# Sequence variants of a minibinder against a Lactobacillales cyclophilin-like domain

The target is a cyclophilin-like domain-containing protein from Lactobacillales.

Target sequence: MNIIIGKQLFQIELVSNQATKELIARLPINLKMNDLHGNEKYAYFSEILPTQEEKVDEIKKGDIMLYGSDCLVLFYKTFSTNYSYTKIGKVKEVDQLDFISEIETINVILVK

Starting binder: MSEELRRLLREARALMAEVEGFEAIPEEEKAAAVARWGERHAALHEVSRRNAREIHRDPRLKPLLELMHALHSAVMDAEEIISQ

In silico complex, binder last:
Amino acid sequence: MNIIIGKQLFQIELVSNQATKELIARLPINLKMNDLHGNEKYAYFSEILPTQEEKVDEIKKGDIMLYGSDCLVLFYKTFSTNYSYTKIGKVKEVDQLDFISEIETINVILVK
Amino acid sequence: MSEELRRLLREARALMAEVEGFEAIPEEEKAAAVARWGERHAALHEVSRRNAREIHRDPRLKPLLELMHALHSAVMDAEEIISQ
């Protein structure tokens, strides 16, 4: 799977689970992602995904998670968390992500 | 709507009202209040997750869905403020 942010394309290494299987079947997806805490971008889907929530303890830059059944989260910082997520994947080339920290809202396209 | 969802709505509204009062809480008490809000939010989140299909399928429950989204954002904002 790939994610297009502005004019930049990033490759995503997906976790193999029911959430990612259904996500792939819905591609392409356009999302307007908002900033949260200077750590992550998030967007809500209109339809839920199946969940397999687990404690992650540490979020790593580039991680992509599902919060609840409908919130896609792209993390651009590394930090500790007490929240549980369904793992979706991670961005392969994280060094290029830093520019999104300066932007409150990003337009994102998820593509095969 | 089930009794579990009615309770979720009432408790989510009550928590949201408390979180909206964040600025009025004395500074020395804010960390403890936010910690308790985080615990209550986690409990409500689990109820919402168990019922996610019902909440998303029924248009009459859209206000509950929007409330849970707003509550998530508000609690996390408060947690970030006190974490410095």
């Amino acid at each position: 799977m790939n994610i297009i942010i502005g004019k930049q394309l990033f490759q995503i290494e997906l976790v193999s689970n029911q959430a990612t299987k259904e996500l792939i079947a819905r591609l392409p997806i356009n999302l307007k992602m908002n900033d949260l805490h200077g750590n992550e971008k998030y967007a809500y889907f209109s339809e839920i995904l199946p969940t397999q929530e687990e404690k992650v303890d540490e979020i790593k830059k580039g991680d992509i998670m599902l919060y609840g059944s409908d919130c896609l989260v792209l993390f651009y910082k590394t930090f500790s968390t007490n929240y549980s997520y369904t793992k979706i994947g991670k961005v392969k080339e994280v060094d290029q992500l830093d520019f999104i920290s300066e932007i409150e809202t990003i337009n994102v396209i998820l593509v095969k | 709507m089930s009794e579990e969802l009615r309770r979720l709505l009432r408790e989510a509204r009550a928590l949201m009202a408390e979180v909206e009062g964040f600025e009025a809480i004395p500074e020395e008490e804010k960390a403890a209040a936010v910690a308790r809000w985080g615990e209550r939010h986690a409990a409500l989140h689990e109820v919402s997750r168990r019922n996610a299909r019902e909440i998303h399928r029924d248009p009459r429950l859209k206000p509950l869905l929007e409330l849970m989204h707003a509550l998530h954002s508000a609690v996390m904002d408060a947690e970030e403020i006190i974490s410095q």

All structures and effects of edits described here are computational predictions, not measurements.

## M76->I

With M76->I present, the binder's hold on the target is predicted to loosen relative to the starting design, the initial reference. M76, in helix 3, rests against target L36, H37 and Y83, whereas the mutant cannot be placed reliably. A branched isoleucine may fit less readily than a flexible methionine.

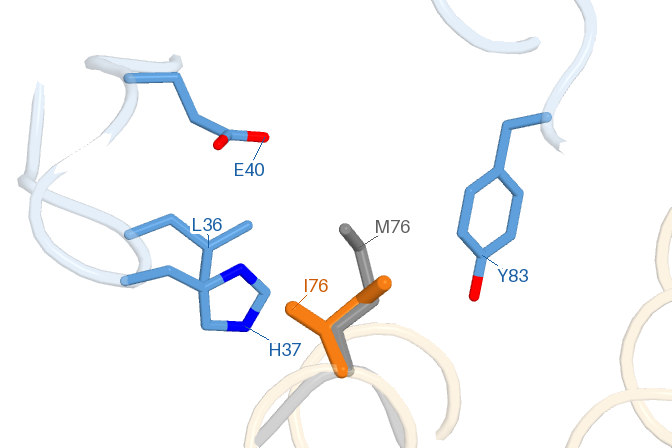
M76->I overlaid on the reference pose, with the old side chain gray, the new one orange, and target L36, H37, E40 and Y83 blue. The close-ups each come from a single predicted structure, whose polar contacts are dashed; the text counts only contacts that most of the models share.

## E79->F

E79->F merits a look because it impairs predicted binding. E79, in helix 3, hydrogen-bonds to target Y83. Phenylalanine cannot make that bond, which may explain why the mutant finds no well-defined position.

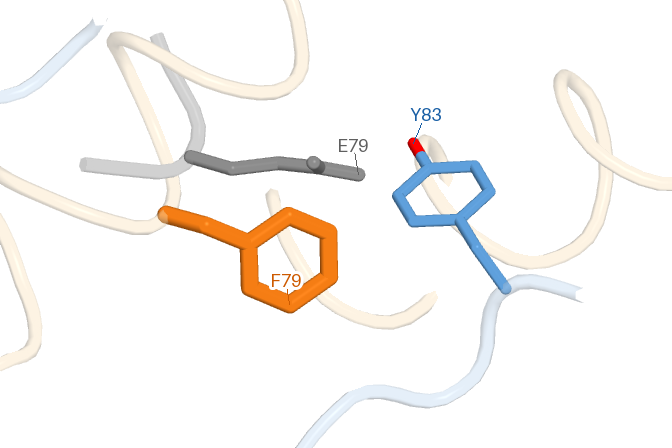
E79->F beside target Y83.

## M76->N and E80->R

Judged against the reference, the mutant with M76->N and E80->R has a looser predicted hold. Asparagine puts a short polar group where methionine meets target L36, while arginine reverses the charge beside target H37. The resulting complex is uncertain, and the two effects cannot be separated.

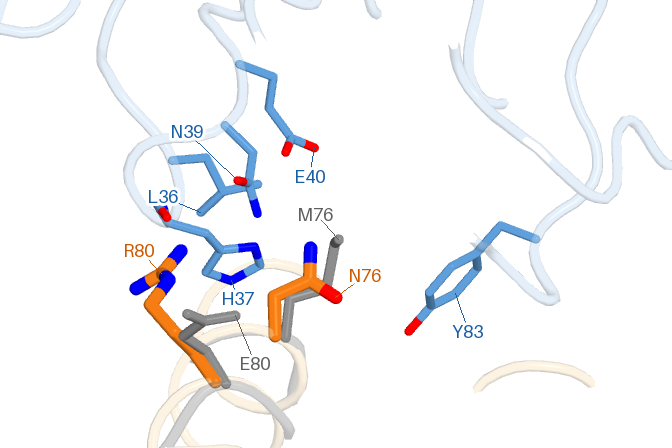
M76->N and E80->R overlaid on the reference pose, with target L36, H37, N39, E40 and Y83.

## E4->L and H45->F

For E4->L with H45->F, the computed result is weaker binding. E4, in helix 1, has no consistent target contact, while H45, in helix 2, lies against target Y67. Location makes H45->F the likelier cause, but the mutant gives no dependable structure to support this.

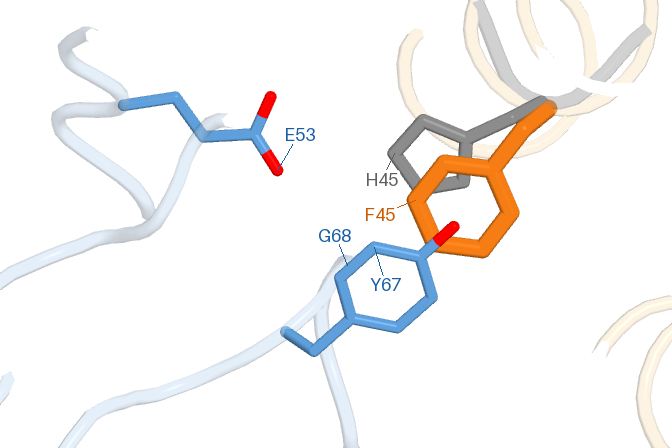
H45->F overlaid on the reference pose, with target E53, Y67 and G68.

## H69->R

H69->R registers as a large predicted improvement on the reference. H69, in helix 3, touches target Y44 and hydrogen-bonds to target D70. Arginine keeps the tyrosine contact and forms a salt bridge with D70, so its dependable positive charge probably suits this acidic spot. Binder A52 also comes into contact with target I48. This mutant becomes the reference.

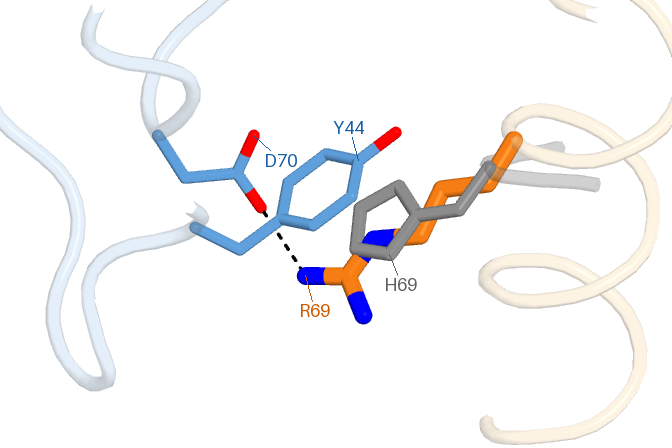
H69->R with target Y44 and D70.

## E80->Y

Provided E80->Y is present, the binder's hold is expected to tighten. Both side chains meet target H37 from near the end of helix 3. The partner is unchanged, but an aromatic ring plausibly offers the histidine a better packing surface. Y80 joins R69 in the reference.

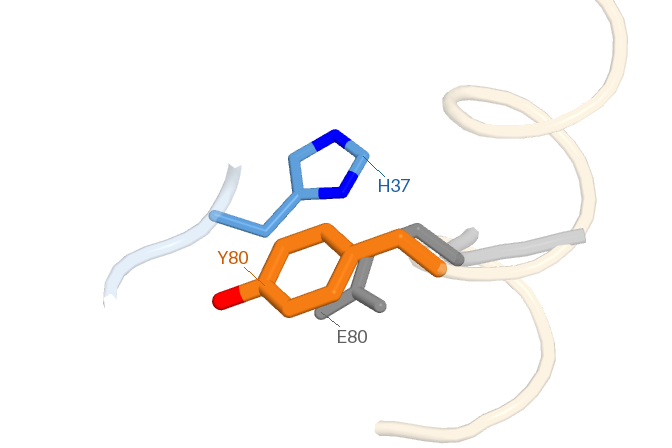
E80->Y beside target H37.

## R49->M and H56->E

R49->M with H56->E is of interest because the pair greatly impairs predicted binding. In helix 2 of the reference, R49 hydrogen-bonds to target T51 and forms a salt bridge with target E53; methionine only touches target T51 and G68. E56 keeps the histidine's contact with target I48 and adds a hydrogen bond to its backbone. The binder also shifts on the target, so the lost salt bridge is only one possible cause.

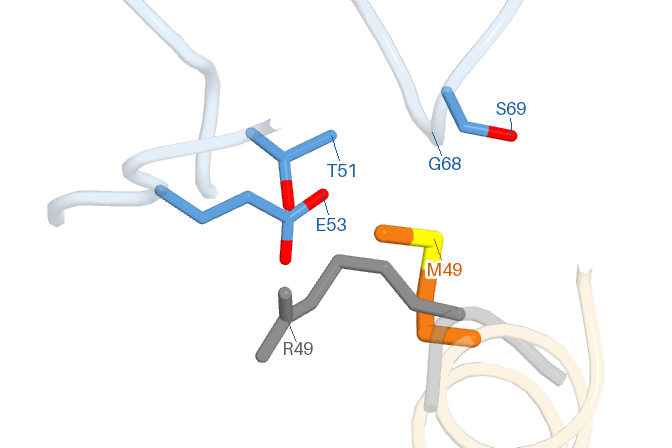
R49->M with target T51, E53, G68 and S69.

## R69->P

Compared with the reference, the R69->P mutant has a far looser modelled hold. Proline cannot reproduce the salt bridge with target D70, offers little to target Y44 and may distort helix 3. No reliable arrangement of the complex emerges.

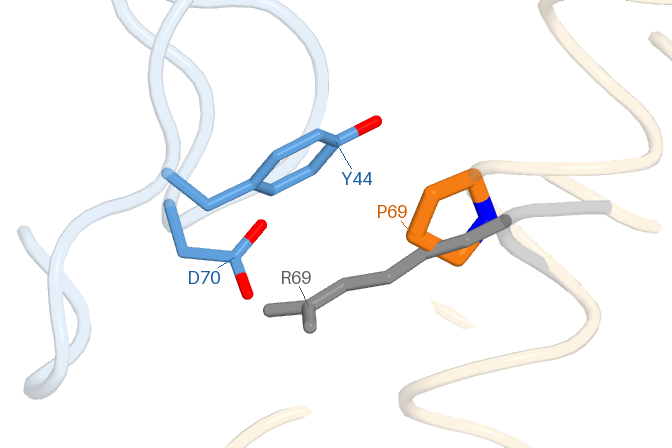
R69->P with target Y44 and D70.

## H45->F

Computed for H45->F alone, binding is weaker. In the reference, H45 hydrogen-bonds to target E53 and Y67. Phenylalanine sits against target Y67 and G68 but makes neither bond, and binder R49 loses its hydrogen bond to target T51. The histidine's polar nitrogens appear to supply something a plain ring cannot.

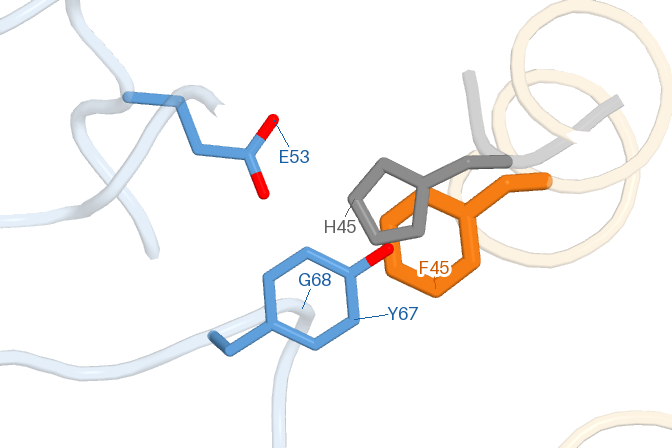
H45->F with target E53, Y67 and G68.

## H41->F

H41->F comes out as a predicted regression from the reference. Either residue at this helix 2 position only grazes target Y67 and Y83. Binder R53 loses contact with target I48, but the local contacts do not explain the result.

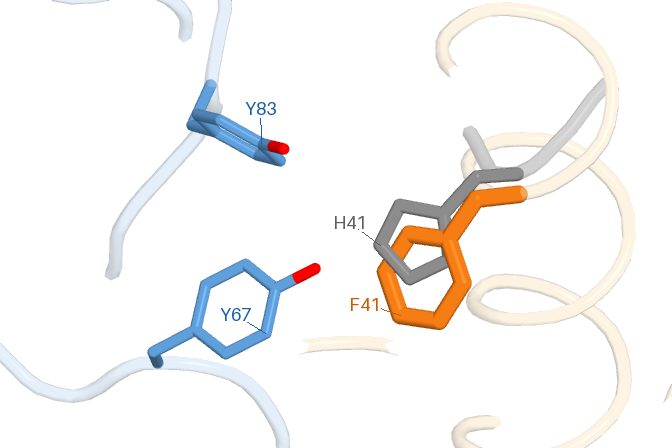
H41->F with target Y67 and Y83.

## R49->E and E79->I

When R49->E and E79->I are both present, the hold is predicted to loosen. Residue 49 leaves target T51 and E53 for the target loop at G68 and S69, hydrogen-bonding to the serine's backbone and side chain. I79 gives up the hydrogen bond to target Y83 and scarcely reaches it. Binder H45 also loses its bonds to target E53 and Y67. Either edit could be responsible.

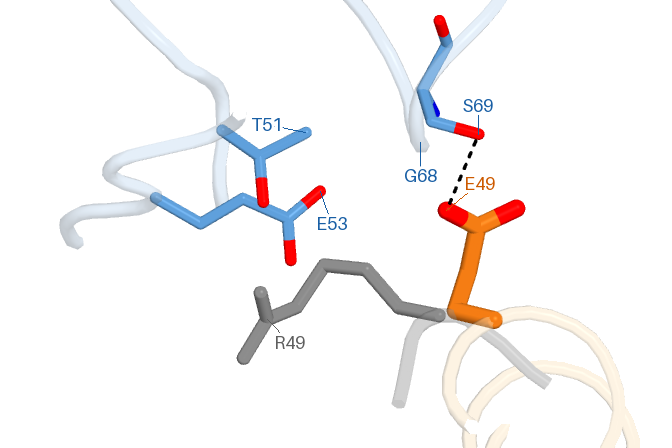
R49->E with target T51, E53, G68 and S69.

## H56->L

H56->L deserves attention because it weakens computed binding. The histidine lies against target I48, whereas leucine meets target E47. Trading a hydrophobic neighbour for an acidic one is probably a poor exchange for a nonpolar side chain.

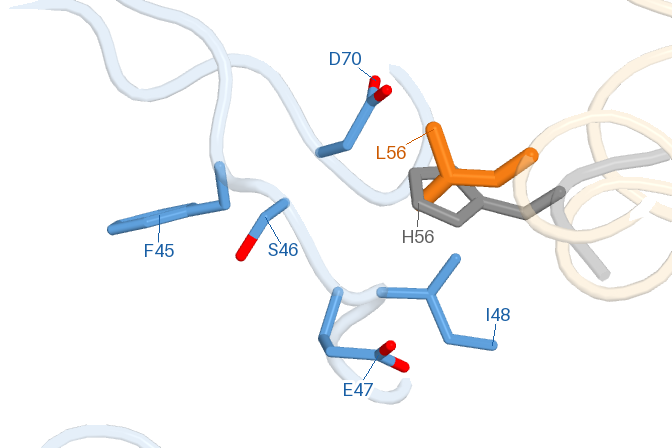
H56->L with target F45, S46, E47, I48 and D70.

## H45->D

Set against the reference, the H45->D mutant's predicted hold is looser. Aspartate still touches and hydrogen-bonds to target Y67, but the bond to target E53 disappears, as does that between binder R49 and target T51. Together with H45->F, this suggests that position 45 benefits from donating a hydrogen bond to target E53.

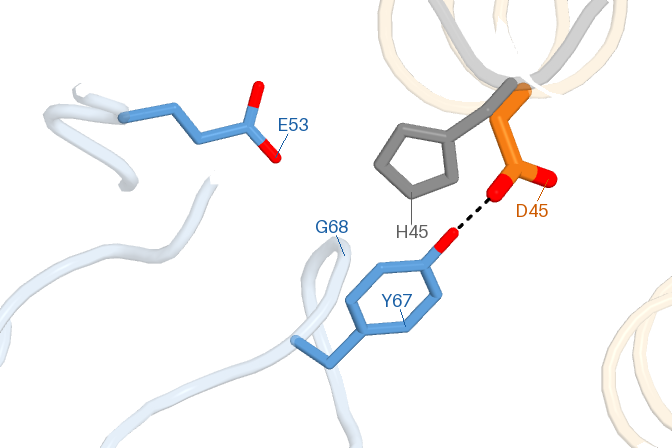
H45->D with target E53, Y67 and G68.

## R69->I

The calculation for R69->I gives much weaker binding. A short, uncharged side chain replaces the arginine that engages target Y44 and D70, and the binder's placement becomes uncertain. Isoleucine is far more compatible with a helix than proline, so the loss of arginine's contacts probably matters in both mutants.

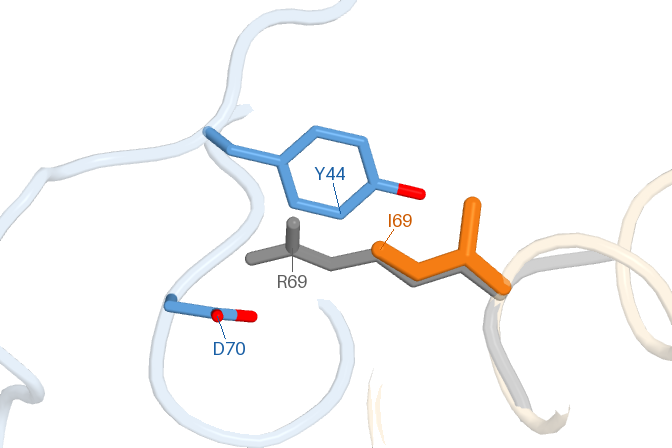
R69->I overlaid on the reference pose, with target Y44 and D70.

## A52->R and M76->Y

A52->R with M76->Y registers as a large predicted regression. A52, in helix 2, only brushes target I48 and S69, while arginine contacts and hydrogen-bonds to the serine. Y76 retains methionine's contacts with target L36 and Y83, reaches target H37 and hydrogen-bonds to target E40. Meanwhile, binder R49 loses its bond to target T51, and binder R53 leaves target I48. The added bulk may disturb the fit despite the new contacts, though neither edit is tested alone.

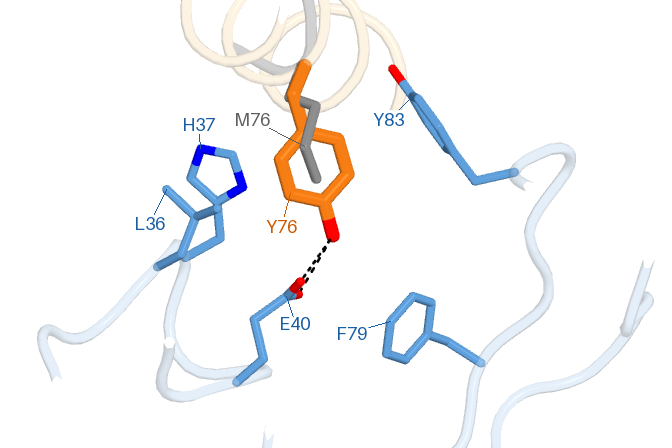
M76->Y with target L36, H37, E40, F79 and Y83.

## R49->E and S73->L

Provided R49->E and S73->L are present, the hold is predicted to tighten. S73, in helix 3, has no stable target contact, whereas leucine settles against target L36 and Y42. E49 again exchanges target T51 and E53 for G68 and S69, but here binder H45 and E79 keep their hydrogen bonds. Binder E46 no longer sits near the like charge of target E53, although several poorer mutants share that change. The new hydrophobic contact is a plausible source of the gain, but no mutant isolates it. Both edits are kept.

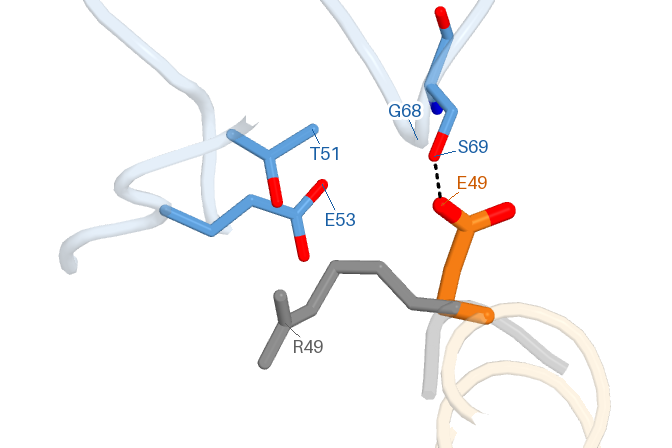
R49->E with target T51, E53, G68 and S69.

## The resulting design and what the target favors

The best design carries R49->E, H69->R, S73->L and E80->Y, and is predicted to bind far better than the start, with a confidently modelled interface.

Final binder: MSEELRRLLREARALMAEVEGFEAIPEEEKAAAVARWGERHAALHEVSERNAREIHRDPRLKPLLELMRALHLAVMDAEYIISQ

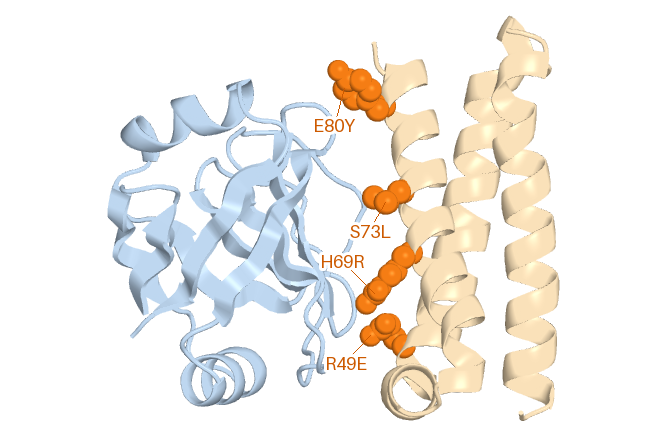
The final complex, with the target pale blue, the binder pale orange and side chains that differ from the start as orange spheres.

On binder helix 3, the predictions most strongly favor arginine at 69, paired with target D70 and lying against target Y44. They also favor a flexible, nonpolar methionine at 76 against target L36 and Y83, a hydrogen-bonding glutamate at 79 for target Y83, and an aromatic tyrosine at 80 beside target H37.

On helix 2, they favor histidine at 45, bonded to target E53 and Y67, and histidine at 56 against target I48. Glutamate at 49, facing target S69, is favored in combination with leucine at 73, which covers target L36 and Y42.

The predictions argue against proline or isoleucine at 69, isoleucine at 76, phenylalanine at 41, 45 or 79, aspartate at 45, and leucine at 56. They also disfavor placing arginine at 52 together with tyrosine at 76, despite the contacts these add.